Side-chain edits in a nanobody directed at ferrous iron transport protein A

Target, ferrous iron transport protein A: MENLRPLCLIPMGKTGSIKKITGKDIIKRRLMDLGFVEGTAVKAVRKSPTGDPTAYLVKGVLIALRKEEASMVLCVEGGVSNERGFPRGD

Starting nanobody (the binder): QVQLVESGGGLVQVGGSLRLSCVVSGSNFAYSILGWYRQAPGKRREMVADIGVLGSTNYAGSVKGRFTISRDNAKKTSYLQMNNVKPEDTGVYYCRLESLDDYWGQGTQVTVSS

Structure prediction before any mutation:
Amino acid sequence: MENLRPLCLIPMGKTGSIKKITGKDIIKRRLMDLGFVEGTAVKAVRKSPTGDPTAYLVKGVLIALRKEEASMVLCVEGGVSNERGFPRGD
Amino acid sequence: QVQLVESGGGLVQVGGSLRLSCVVSGSNFAYSILGWYRQAPGKRREMVADIGVLGSTNYAGSVKGRFTISRDNAKKTSYLQMNNVKPEDTGVYYCRLESLDDYWGQGTQVTVSS
Repeated sequence: MENLRPLCLIPMGKTGSIKKITGKDIIKRRLMDLGFVEGTAVKAVRKSPTGDPTAYLVKGVLIALRKEEASMVLCVEGGVSNERGFPRGD
Repeated sequence: QVQLVESGGGLVQVGGSLRLSCVVSGSNFAYSILGWYRQAPGKRREMVADIGVLGSTNYAGSVKGRFTISRDNAKKTSYLQMNNVKPEDTGVYYCRLESLDDYWGQGTQVTVSS
């Protein structure tokens, strides 16, 4: 039921919960060293004026990722599913 | 405060090689995109190369295969290796650090002589 979507498709201001990182092992390790591990929340904060890169907040640090880099991080956006996440009651 | 200092510019003969360096002081180096741009007299500043946080690179078509951008996060330094230089590579080369804000160096002159 959970839909995985690339981090680059999480809307500005919204948060994704990391479920999977794709790509080569070296890239996975670099992302993990930056705090991108399963279960971690990542918020899309702001795109540059040209639309790329995007600044993401993860574990208190802002990190600029290009679209192709962010696409390797698969997330569930504020999901309804699981414990996953509840619907927003914003 | 973030500061970018370019070095390594100078006179180089056609077909030669030169390596530019950009040392960044301040925060955010490891979390930012690094770039090199250049500007010839009377022309607009143009992108030469950039390198992302995870190491992906982009190059202008005019330099692809001849120039290589790299970064060393431990030294907070970006490099541009310029090989097989041509007269049209002459210009002032600027280092760029891109995060939420853009930061630019003062530039270093590269002059390709025939």

Numbering runs sequentially along each chain, without an antibody scheme. The target site comprises helical Ile27, Arg30, Leu31, Leu34 and Glu69; strand residues Val45, Arg46, Ala55 and Val61 to Leu65; and loop residues Ser48, Asp52, Pro53 and Arg66. All structures and outcomes here are model predictions, which experiments might not reproduce.

The binder initially contacts the site through all three CDR loops. Each candidate is built on and compared with the working design, the best so far, beginning with the starting nanobody.

1. The p.Ile51Gln, p.Val53Tyr, p.Asp101Tyr candidate shows poorer predicted binding. In CDR2, Ile51 only grazes target Arg66, while Val53 rests against target Ile63; in CDR3, Asp101 forms a salt bridge with target Arg46. The candidate has no reliable modelled pose. Crowding at position 53 or loss of the charge pair could contribute.

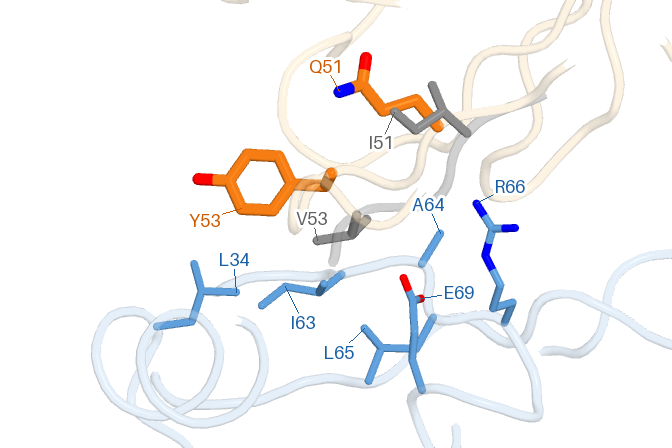
Binder p.Val53Tyr and p.Ile51Gln near target Leu34, Ile63 and Arg66, with old side chains gray, new ones orange and target residues blue. Only one of the repeated predictions is pictured each time, with dashes for its possible hydrogen bonds; only those that persist from model to model count as bonds in the text.

2. For p.Val53Arg with p.Ser99Val, the predicted effect is unfavorable for binding. Ser99 in CDR3 makes little contact with target Ala64, whereas Val53 has a nonpolar partner in target Ile63. The new complex cannot be placed with confidence, but a long, charged arginine is plausibly a poor match for that partner.

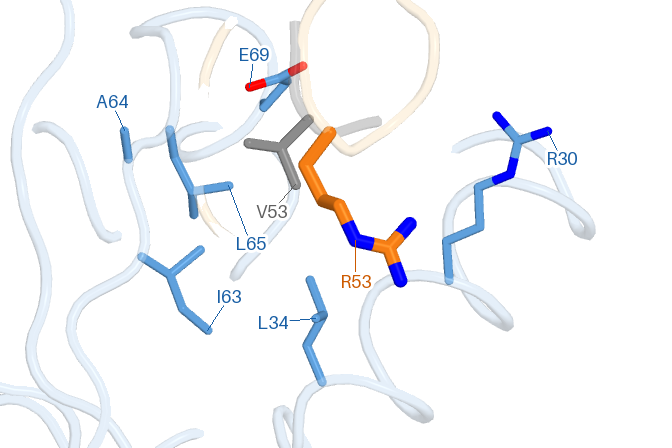
Binder p.Val53Arg near target Arg30, Leu34 and Ile63.

3. Status of p.Tyr31Glu, p.Asp50Gly and p.Leu54Ile: predicted affinity falls below that of the working design. Tyr31 in CDR1 lies against target Leu34, Val61 and Ile63, with a backbone hydrogen bond to Ala64. In CDR2, Asp50 pairs with target Arg66, and Leu54 contacts target Ile27, Arg30, Leu31 and Glu69. No dependable pose emerges. Charge on a hydrophobic patch, a missing salt bridge and altered branching are all possible causes.

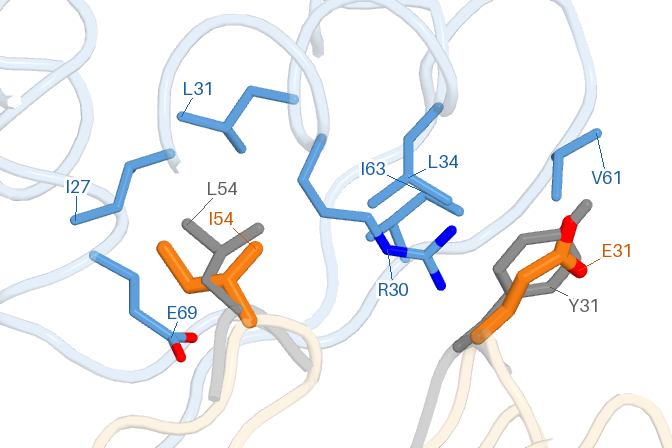
Binder p.Leu54Ile and p.Tyr31Glu near target Leu31, Leu34, Val61 and Ile63.

4. The p.Asn58Arg candidate shows better predicted binding. Asn58 in CDR2 scarcely reaches target Arg66, whereas the longer arginine packs against it. Arginines can stack, so the added contact may outweigh the repulsion between like charges. This candidate becomes the working design.

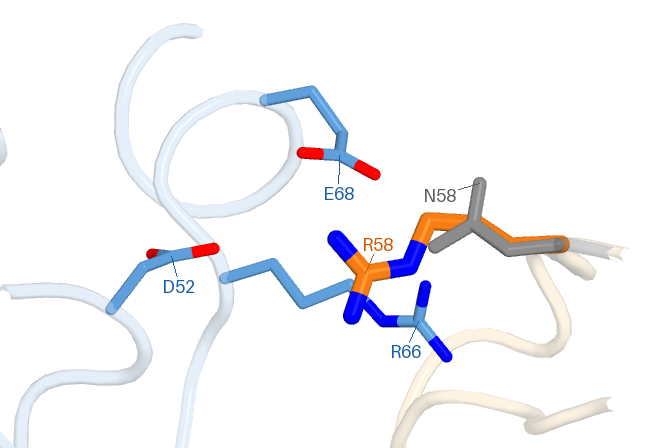
Binder p.Asn58Arg near target Asp52, Arg66 and Glu68.

5. For p.Tyr31Trp, p.Ser32Thr and p.Ser56Arg, the computed effect is strongly unfavorable for binding. The edits enlarge Tyr31 on its hydrophobic patch, branch Ser32 at the fringe of target Ala64, and remove the CDR2 serine that hydrogen-bonds to target Glu69. The pose is uncertain, so excess bulk is only a possible explanation.

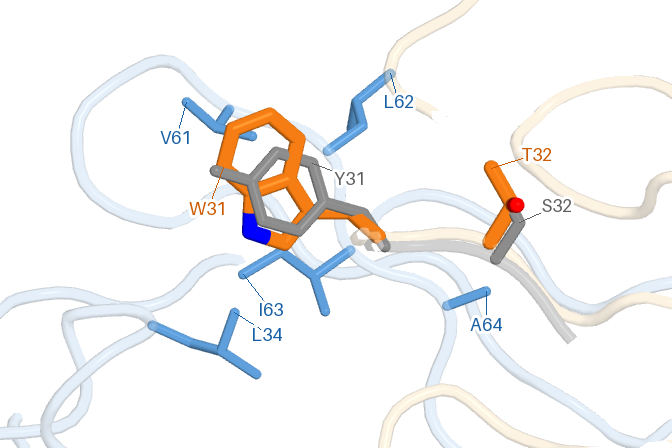
Binder p.Tyr31Trp and p.Ser32Thr near target Leu34, Val61, Ile63 and Ala64.

6. Status of p.Val53Pro with p.Leu100Val: predicted affinity is greatly diminished. Val53 contacts target Ile63, and Leu100 in CDR3 covers target Arg46, Ala55 and Leu62, with a backbone hydrogen bond to Arg46. Proline may distort CDR2, and valine may be too short at 100, but no trustworthy pose is available to show either.

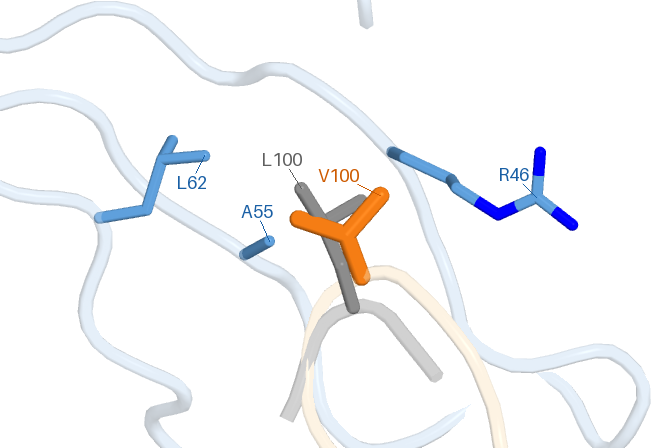
Binder p.Leu100Val near target Arg46, Ala55 and Leu62.

7. The p.Ser56Leu, p.Arg58Ile candidate shows poorer predicted binding. Leu56 replaces the serine's hydrogen bond to target Glu69 with packing and makes a backbone hydrogen bond to target Arg66. Ile58 still touches Arg66, without the like charge. Nonpolar side chains may suit this charged region less well, although the two edits cannot be separated.

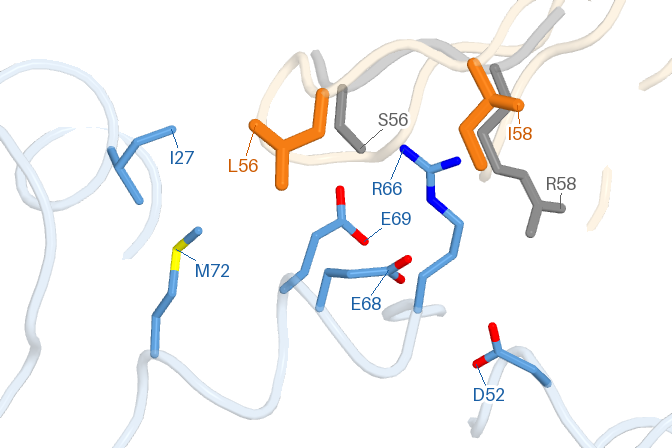
Binder p.Ser56Leu and p.Arg58Ile near target Ile27, Arg66 and Glu69.

8. For p.Tyr31Leu with p.Arg58Tyr, the predicted effect is strongly unfavorable for binding. The edits remove the aromatic ring from target Leu34, Val61 and Ile63 and the arginine from beside target Arg66. The model settles on no clear pose. Hydrophobicity alone may be insufficient at position 31, though the change at 58 could equally be responsible.

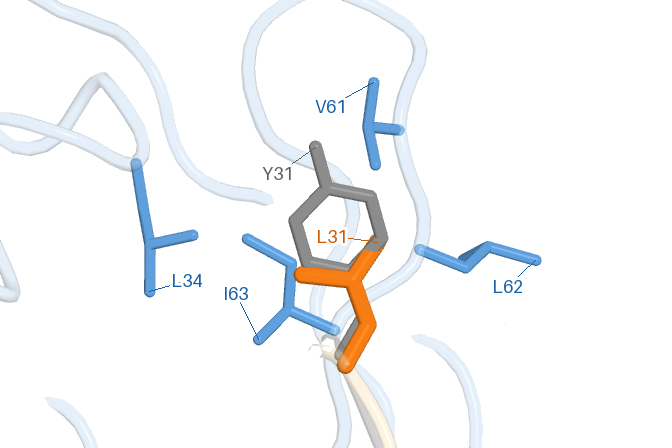
Binder p.Tyr31Leu near target Leu34, Val61 and Ile63.

9. Status of p.Asp50Arg, p.Gly52Ser and p.Asp101Gly: predicted affinity improves over the working design. Arg50 trades the salt bridge with target Arg66 for like-charge packing. In CDR2, Gly52 is barely in contact, whereas Ser52 hydrogen-bonds to target Glu69, as binder Leu54 and Ser56 cease to do so. Asp101 by now only brushes target Arg46, so glycine probably sacrifices little. Binder Ile33 also gains contact with target Ala64. No single edit can be credited, and all three are carried forward.

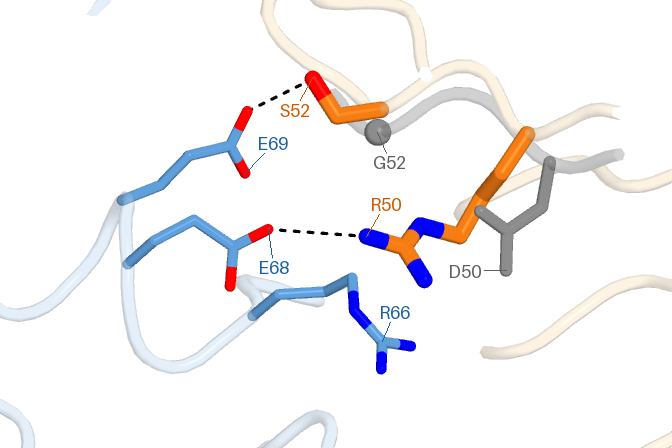
Binder p.Asp50Arg and p.Gly52Ser near target Arg66, Glu68 and Glu69.

10. The p.Leu100Gln candidate shows much poorer predicted binding. Glutamine still touches target Leu62 and makes a backbone hydrogen bond to target Arg46, but loses leucine's packing on Arg46 and Ala55. Contacts around target Arg66 also shift. This single edit suggests that position 100 needs a nonpolar side chain to cover the strand surface.

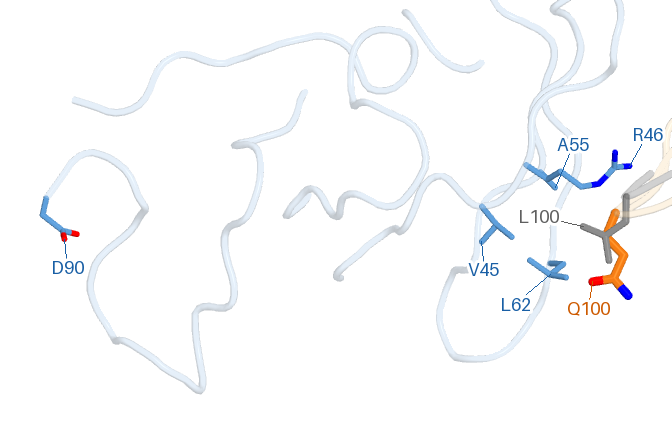
Binder p.Leu100Gln near target Arg46, Ala55 and Leu62.

11. For p.Arg50Asp with p.Leu54Tyr, the modelled effect is strongly unfavorable for binding. Arg50 lies against target Arg66. Leu54 sits among target Ile27, Arg30, Leu31, Leu65 and Glu69, with a backbone hydrogen bond to Arg30. The candidate lacks a credible pose, possibly because a tyrosine ring is too large for that enclosed position.

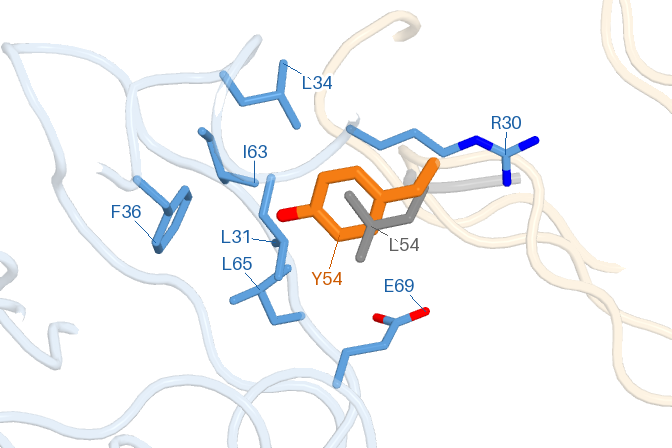
Binder p.Leu54Tyr near target Arg30, Leu31, Leu65 and Glu69.

12. Status of p.Arg50Asp alone: predicted affinity improves, and the edit is retained. A salt bridge with target Arg66 replaces the like-charge contact. Binder Ser52 and Ser56 gain contacts with Arg66, while Ile33 loses those with target Ala64 and Arg66. The result points to Tyr54 as the liability in candidate 11. It also suggests that candidate 9 advances through Ser52, Gly101 or both, despite Arg50.

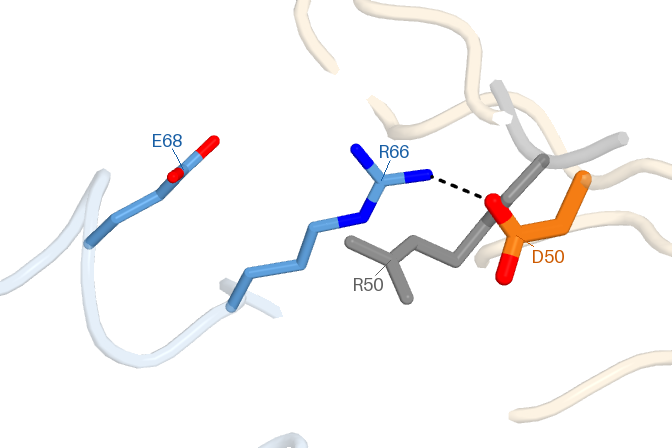
Binder p.Arg50Asp near target Arg66 and Glu68.

13. The p.Asp50Tyr, p.Leu54Asp candidate shows much poorer predicted binding. Its pose is unresolved. Tyrosine cannot form the salt bridge with target Arg66, and aspartate replaces the leucine lying beside target Leu31, Leu65 and the acidic Glu69. Either change could be costly.

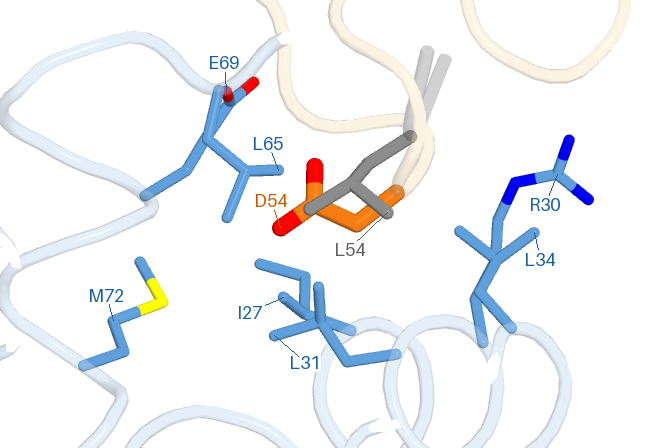
Binder p.Leu54Asp near target Arg30, Leu31, Leu65 and Glu69.

14. For p.Ser56Ile with p.Ser99Phe, the predicted effect is about neutral for binding. Ile56 exchanges a backbone hydrogen bond to target Arg66 for packing on target Ile27 and Glu69. Phe99 reaches target Leu62 and Ile63, where serine contributes little contact, but binder Leu100 loses Leu62. Gains and losses may cancel, and the working design is unchanged.

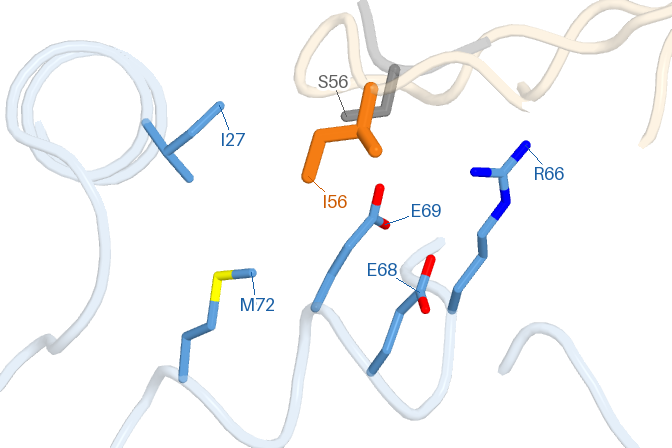
Binder p.Ser56Ile near target Ile27, Arg66 and Glu69.

15. Status of p.Ser56Gly with p.Leu100Ile: predicted affinity improves over the working design. Gly56 keeps the backbone hydrogen bond to target Arg66, which needs no side chain. Ile100 preserves packing on target Arg46 and Leu62 and adds a backbone hydrogen bond to Arg46. Binder Ile33 and Val53 gain target Ala64 and Leu34, respectively, while Leu54 loses target Ile27. The loops may seat better, though neither edit is isolated. Both are carried forward.

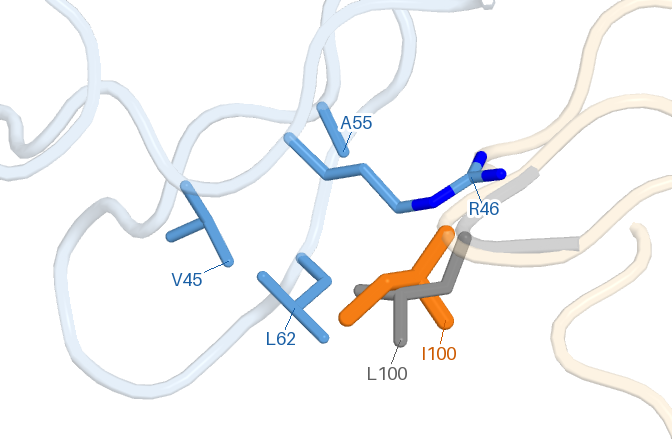
Binder p.Leu100Ile near target Arg46, Ala55 and Leu62.

16. The p.Ser52Asn candidate shows poorer predicted binding. Asparagine keeps the hydrogen bond to target Glu69 but loses serine's packing on target Arg66. Binder Gly56 loses its bond to Arg66, and Val53 its contact with target Leu34. Binder Ile33 and Glu98 gain packing and a salt bridge with Arg66, apparently without compensating. The larger side chain may displace CDR2.

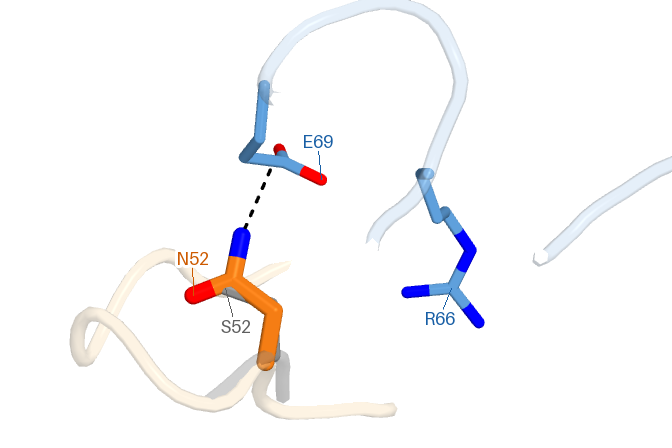
Binder p.Ser52Asn near target Arg66 and Glu69.

Candidate 15 is the best overall, with a confidently modelled interface and far better predicted binding than the start. It carries p.Gly52Ser, p.Ser56Gly, p.Asn58Arg, p.Leu100Ile and p.Asp101Gly.

Final nanobody: QVQLVESGGGLVQVGGSLRLSCVVSGSNFAYSILGWYRQAPGKRREMVADISVLGGTRYAGSVKGRFTISRDNAKKTSYLQMNNVKPEDTGVYYCRLESIGDYWGQGTQVTVSS

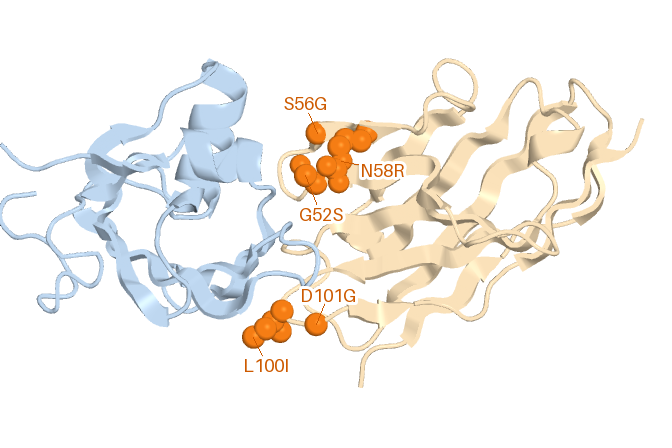
The final complex, with the target pale blue, the binder pale orange and side chains that differ from the start as orange spheres.

The predictions favor hydrophobic contacts around a polar cluster. Binder Tyr31 and Val53 cover target Leu34 and Ile63, and Leu54 fits among target Arg30, Leu31 and Leu65. Every candidate altering these three binder residues fares worse, though always with accompanying edits. Position 100 favors leucine or isoleucine against target Arg46 and Leu62, while binder Ile33 and Glu98 rest on target Pro53.

Around target Arg66 and Glu69, the predictions favor an acid at binder position 50, a small hydrogen-bonding serine at 52, a backbone contact at 56 that glycine can supply, and arginine at 58. The acid at 101 appears dispensable. They disfavor glutamine at 100, asparagine at 52, arginine in place of aspartate at 50 and tyrosine at 54, and, less certainly, charged side chains on the hydrophobic patches.